# A nanobody against a Marinilactibacillus DUF2507 protein

## The starting interface

The starting design was a 115-residue nanobody (VHH) that sat against a DUF2507 domain-containing protein from Marinilactibacillus, mainly through CDR2 and CDR3. All structures and binding outcomes here were computed, not measured.

Target sequence: MAEELPKNASLDAILLLRDQLLENLLGEEIDDILYWAGKELARQKHAHSVNDLPAMFDLFSFGTLTLENQRKHKLEYRLTGEVVEERLNHHSSASFALETGYLAQQLQVIDQIYTEAIYEVKVRKKEVWITVQSDPKEPLS

Starting nanobody: QVQLQESGGGLVQPGGSLRLSCAASGSDFELYSMGWYRQPPGKQREWVATINTRDFARYADSVKGRFAISRDNAKNTVYLQMNDLKPEDTAVYYCNAATRTTQSWGQGTQVTVSS

Structure prediction before any mutation:
Amino acid sequence: MAEELPKNASLDAILLLRDQLLENLLGEEIDDILYWAGKELARQKHAHSVNDLPAMFDLFSFGTLTLENQRKHKLEYRLTGEVVEERLNHHSSASFALETGYLAQQLQVIDQIYTEAIYEVKVRKKEVWITVQSDPKEPLS
Amino acid sequence: QVQLQESGGGLVQPGGSLRLSCAASGSDFELYSMGWYRQPPGKQREWVATINTRDFARYADSVKGRFAISRDNAKNTVYLQMNDLKPEDTAVYYCNAATRTTQSWGQGTQVTVSS
Repeated sequence: MAEELPKNASLDAILLLRDQLLENLLGEEIDDILYWAGKELARQKHAHSVNDLPAMFDLFSFGTLTLENQRKHKLEYRLTGEVVEERLNHHSSASFALETGYLAQQLQVIDQIYTEAIYEVKVRKKEVWITVQSDPKEPLS
Repeated sequence: QVQLQESGGGLVQPGGSLRLSCAASGSDFELYSMGWYRQPPGKQREWVATINTRDFARYADSVKGRFAISRDNAKNTVYLQMNDLKPEDTAVYYCNAATRTTQSWGQGTQVTVSS
């Protein structure tokens, strides 16, 4: 039997790794572990400017990143696109903690302000919202 | 949009120094993160240094300890002091101004390090 090529092999690999294997391995701790891992990834794969971040998100197949709201110490990003839609179509509880930690750490380094982030999945809209909070009065570690 | 004009490039011997300037026209200079990038001959443009709106500077590993970025918000100008120059520093140097949603580039100034 000739092997059947997947319709989108790269996307299928992402679903397998992110939404099956890592969830099985990390269990209930997945968000905490992946948030930290995202920060570590950001330390190894630096953005030089906030304007680099959408391209880096595309490069890593995290999705299409858009800044929707900006306040003094709070940013609201929206994460969309085919990767996000397919992950949520197959796993409504898919973790986006890796992307969230990556974004938080990149912004902390770029802005030089203590920064953390949280995410919320909009399952029906097939998008993720990432809220980034910074505190210029907190020392950087 | 801000418009950027670089100056201060030129020919210098290895070990020498140059100071690049980038004058910005337009309002709200203090709200921009400012940076320097360079394009060596036959290569892609690469990041050199950035100074954010809080005056924190970051540098590429290849220039740490030799280059210093600074800004003067009163003069709408960013500077790149380049010391201990090496032939591999030869490039067109570009000034960059960015907010979270926009960015602008200067036309570039040539720096050539050669004996």

Numbering runs sequentially along each chain, without an antibody scheme. In CDR3, R100 lay against target V50, L67, Q70 and L75 and formed a salt bridge with D111, while Q103 rested on target N51. In CDR2, N52 hydrogen-bonded to the backbone of target D111, R54 met I113, and F56 met Q112. Binder R58 bonded to the target's H48 backbone and leaned on V109, and framework W47 covered H48.

Each trial modified the incumbent, the leading design at that point, and was compared with it.

## CDR3 and the patch around target L67

Trial 1 combined F56H and R100G, and the modelled interaction got much weaker. The variant could not be placed reliably on the target. Glycine removed the side chain that had spanned four target residues and paired with D111, a plausible cause, though F56H may have contributed.

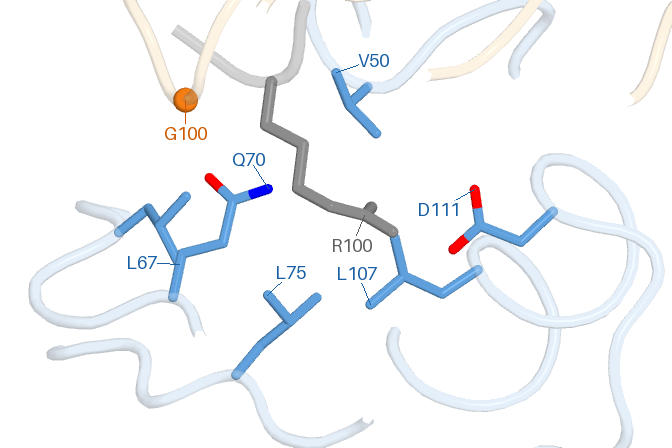
R100G near target V50, L67, Q70, L75 and D111, with the old side chain gray, the new one orange and target residues blue. These views use one predicted model apiece and draw its polar contacts as dashes; the text counts only contacts that most of the models share.

Trial 2, F56G with R100Y, outperformed the start in silico and became the incumbent. Y100 kept the contacts with target V50, L67, Q70 and L75 and exchanged the D111 salt bridge for a hydrogen bond, while G56 only grazed Q112. An aromatic ring may suit this largely nonpolar patch better than a charged chain, but the credit could not be divided between the replacements.

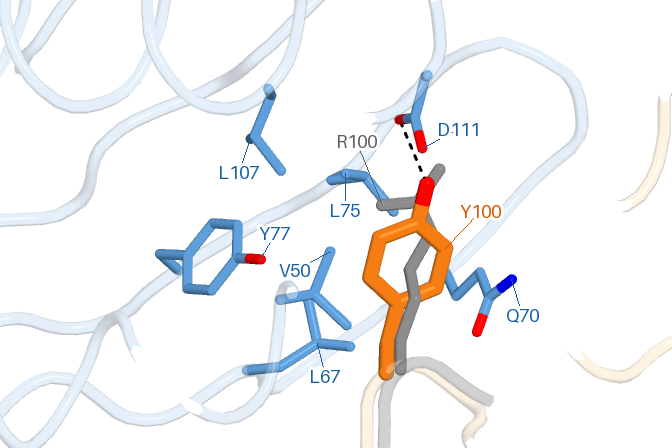
R100Y among target V50, L67, Q70, L75, Y77 and D111.

In trial 3, T99S and Y100F scored far below the incumbent. No dependable pose emerged. Phenylalanine lacked the hydroxyl that had bonded to target D111, and serine dropped a methyl group from a residue whose backbone had bonded to target N51. Either small deletion might have unsettled CDR3.

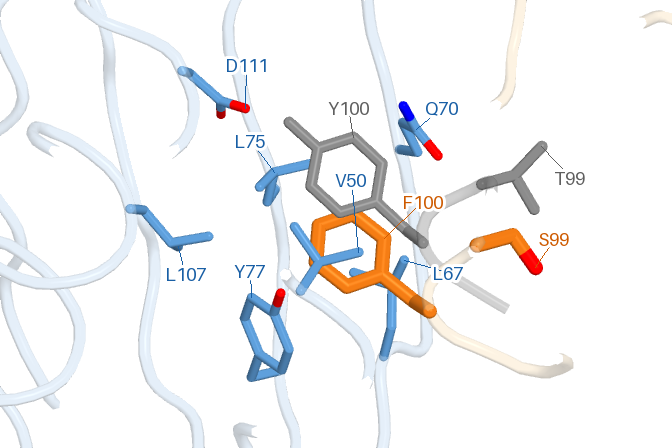
Y100F and T99S, with target V50, L67, Q70, L75 and D111.

## CDR2 at target I110 to I113, and CDR3 alongside

The T50V and N52D pair of trial 4 was predicted to be strongly deleterious. Binder T50 had only brushed target H48, but N52 had bonded to the backbones of I110 and D111. Aspartate cannot donate hydrogen bonds as the amide can, and it would put a negative charge near D111, which may explain why the placement became uncertain.

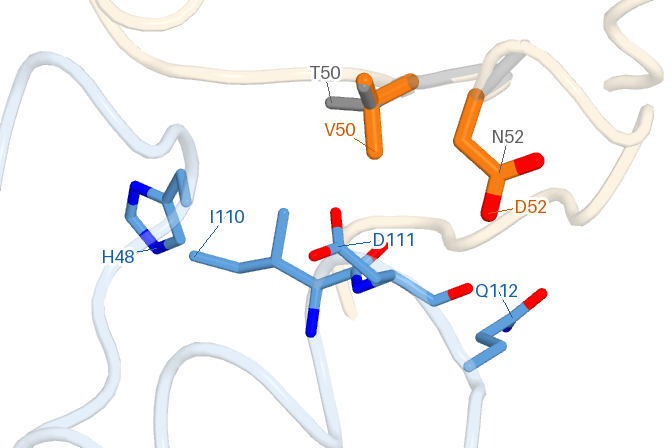
N52D and T50V, laid onto the earlier design's pose, near target H48, I110, D111 and Q112.

With T99S and Y100R in trial 5, the modelled interaction got weaker. R100 regained the salt bridge to target D111 and bonded to Q70, but no longer lay against V50. S99 lost the backbone bond to target N51, and binder R58 lost a contact with I110. Since a pose survived, T99S did not always abolish it, which cast some suspicion on Y100F in trial 3.

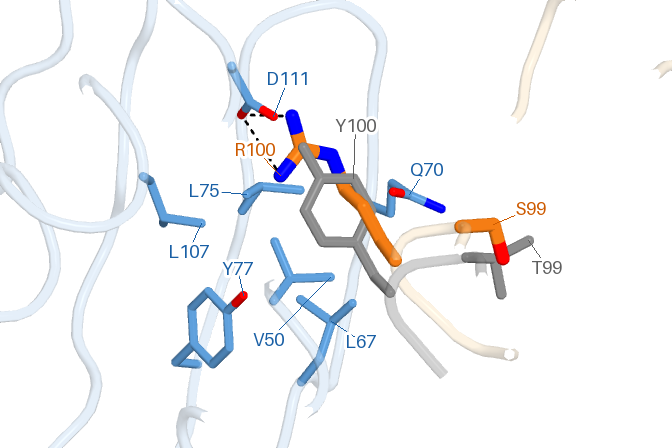
Y100R and T99S, with target V50, L67, Q70, L75 and D111.

Trial 6 introduced N52I and R54I and was far inferior by the score. The binding position was left unresolved. In the incumbent, N52 had bonded to the target backbone at I110 and D111, and R54 at Q112. Isoleucine side chains could make none of these bonds, probably leaving that backbone short of polar partners.

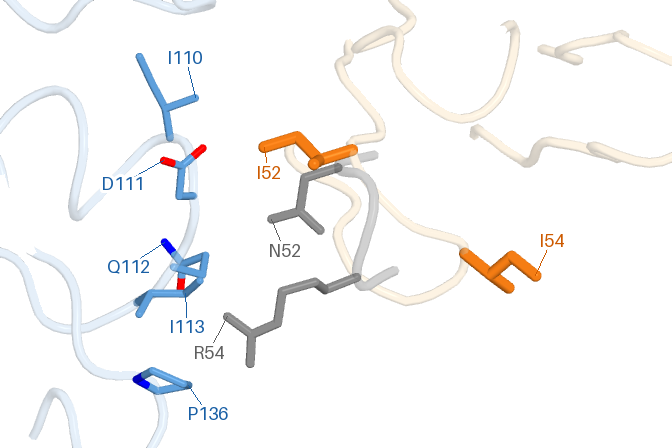
N52I and R54I beside target I110, D111, Q112 and I113.

## The edges at target Q112 and N51

G56N and Q103E, in trial 7, underperformed in silico. N56 made fuller contact with target Q112 than glycine had, and E103 still rested on N51, but binder R58 lost its contact with I110. That loss or the added negative charge may have outweighed the extra contact.

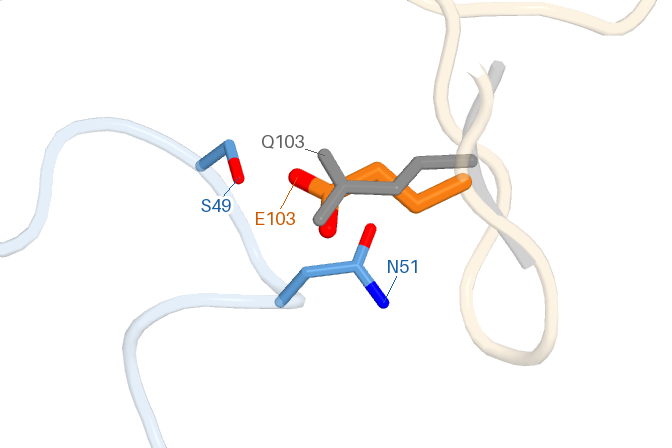
Q103E next to target S49 and N51.

Trial 8 put G56K and Q103Y at the same positions and scored far below the incumbent. K56 lay along target Q112 and Y103 against N51, so the contacts did not explain the size of the drop.

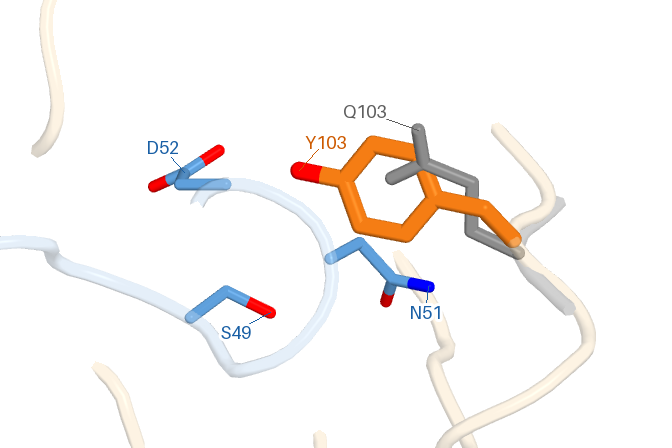
Q103Y next to target S49, N51 and D52.

## The CDR3 tip and the middle of CDR2

For trial 9, Y100R with T101I, the prediction was deleterious. R100 met target V50, L67, Q70 and L75 and formed the D111 salt bridge, while I101, like threonine, only skimmed N51 and L67. Both returns to arginine had now lost ground with different partners, suggesting that tyrosine suited this patch better.

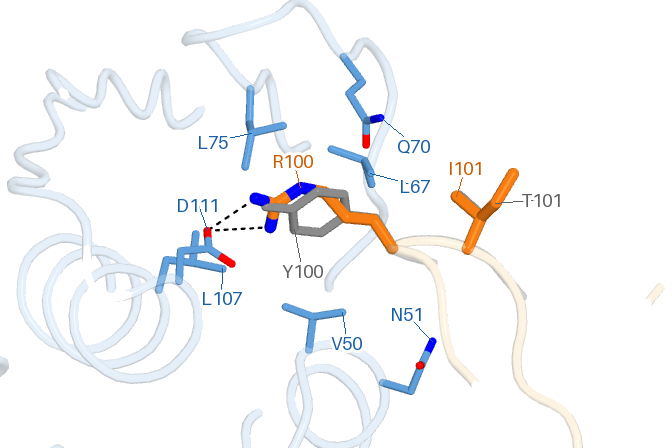
Y100R and T101I, with target V50, N51, L67, Q70, L75 and D111.

In trial 10, N52V and A57H made the modelled interaction much weaker. The complex had no trustworthy arrangement. Valine could not reproduce the bonds from N52 to the target's I110 and D111 backbones, and histidine added bulk where alanine had just reached Q112. Lost bonds, crowding or both could have been responsible.

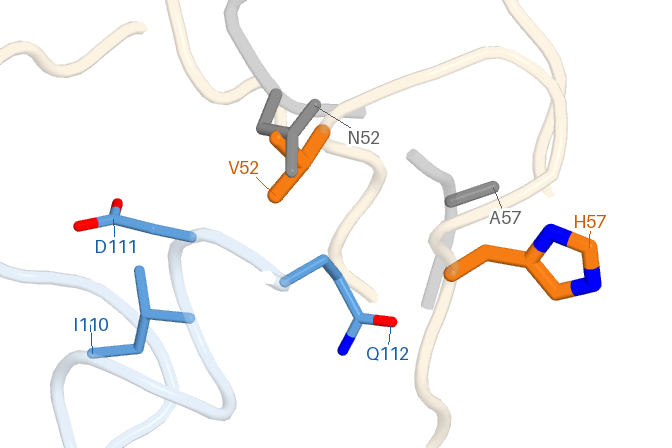
N52V and A57H near target I110, D111 and Q112.

Trial 11, Y100D plus T102N, underperformed by a wide margin in silico and gave no credible pose. Binder T102 had made only glancing contact with target N51, so Y100D was the likelier cause. A short carboxylate would cover little of the patch around V50, L67 and L75, and might be repelled by D111.

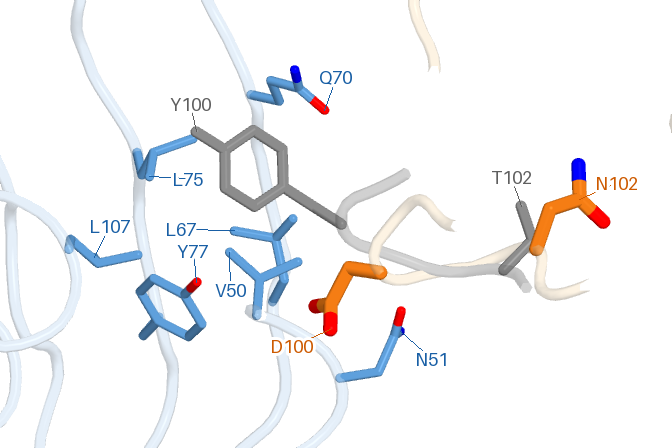
Y100D and T102N, laid onto the earlier design's pose, with target V50, N51, L67, Q70 and L75.

## CDR1 and the loops around target D111

Trial 12 paired S33Y with R54W, was superior by the score, and became the incumbent. Binder S33 had had no consistent partner, whereas Y33 lay against target V50, I110 and D111 and hydrogen-bonded to D111. W54 gave up the Q112 backbone bond but contacted H73, D111 and I113.

Elsewhere, binder R58 gained a bond to the target's A47 backbone, the T102 backbone bonded to N51, and Y100 lost its bond to D111. Y33 appeared to fill unused space and take over as the partner of D111, although either new ring could have helped.

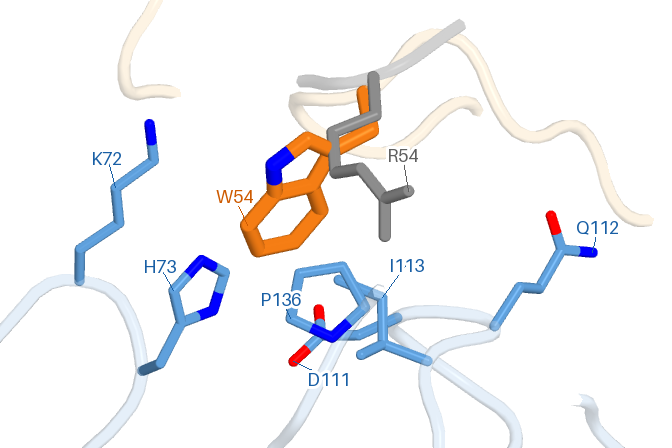
R54W among target K72, H73, D111, Q112 and I113.

N52Y and T99S were predicted to be strongly deleterious in trial 13. The nanobody found no well-defined position. Tyrosine was probably too large for the spot where N52 bonded to the target's I110 and D111 backbones. T99S, which had accompanied two earlier declines, may also have disturbed the backbone bond to target N51.

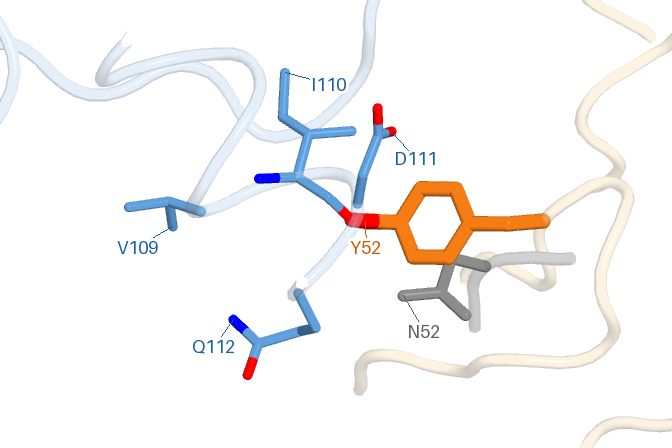
N52Y beside target V109, I110, D111 and Q112.

The G56T and T99R replacements of trial 14 scored far below the incumbent. Again the pose was uncertain. G56 had only grazed target Q112, and T99 had bonded to N51 through its backbone, so larger side chains may have disturbed the loop shapes. The old contacts could not establish which mattered.

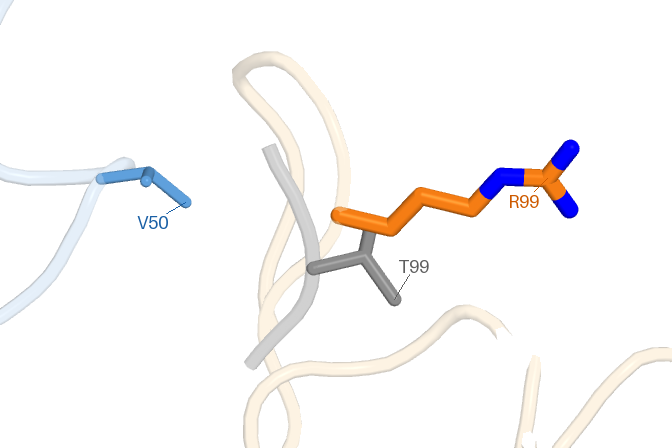
T99R near target V50.

In trial 15, W54R with D55S made the modelled interaction stronger, and both were kept. R54 bonded to the target's D111 backbone and retained the I113 contact, but left H73. Neither D55 nor S55 engaged the target consistently. Binder A98 settled against target N51, while T99 and T102 lost their backbone bonds to it.

Removing a negative charge from the loop facing D111 may have helped, though D55S was not isolated. Tryptophan was evidently dispensable, which pointed toward Y33 as the useful part of trial 12.

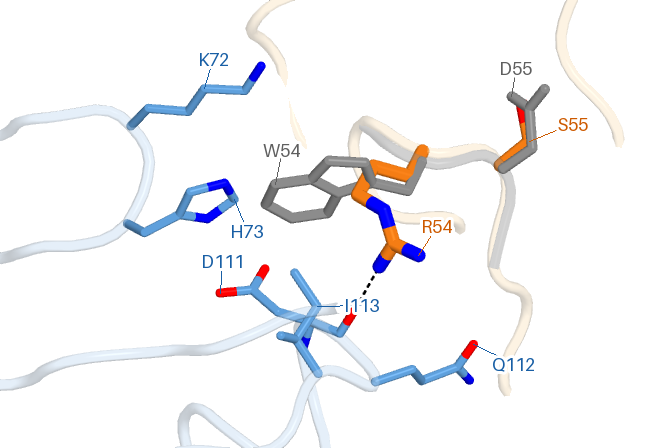
W54R and D55S, with target K72, H73, D111, Q112 and I113.

## What the target wants

The design from trial 15 was the best overall. It carried S33Y, D55S, F56G and R100Y, scored far above the start, and had a confidently predicted interface.

Final nanobody: QVQLQESGGGLVQPGGSLRLSCAASGSDFELYYMGWYRQPPGKQREWVATINTRSGARYADSVKGRFAISRDNAKNTVYLQMNDLKPEDTAVYYCNAATYTTQSWGQGTQVTVSS

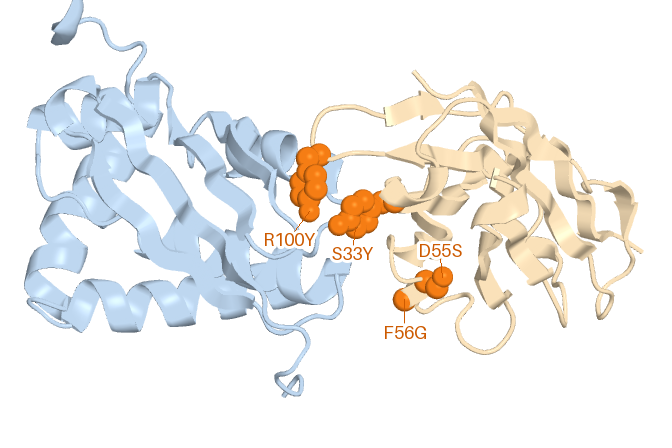
The final complex, with the target pale blue, the binder pale orange and side chains that differ from the start as orange spheres.

The predictions favored two tyrosines on the binder: Y100 over target V50, L67, Q70 and L75, and Y33 against V50 and I110 with a hydrogen bond to D111. They also favored polar partners for the target backbone, with N52 at I110 and D111, and R54 at D111. Binder R58 bonded to the A47 and H48 backbones and W47 covered H48, though neither was varied. Binder T50 and A57 added bonds to target H48 and Q112, while A98 and Q103 held N51.

Every variant that replaced N52 or T99, enlarged G56, changed Q103, or exchanged Y100 for arginine, phenylalanine or aspartate was predicted to bind less well. All replacements came in pairs, so these are patterns rather than individual effects. On that evidence, the predictions favor covering the nonpolar patch with tyrosine, preserving the small amide at binder position 52, and keeping acidic side chains away from target D111.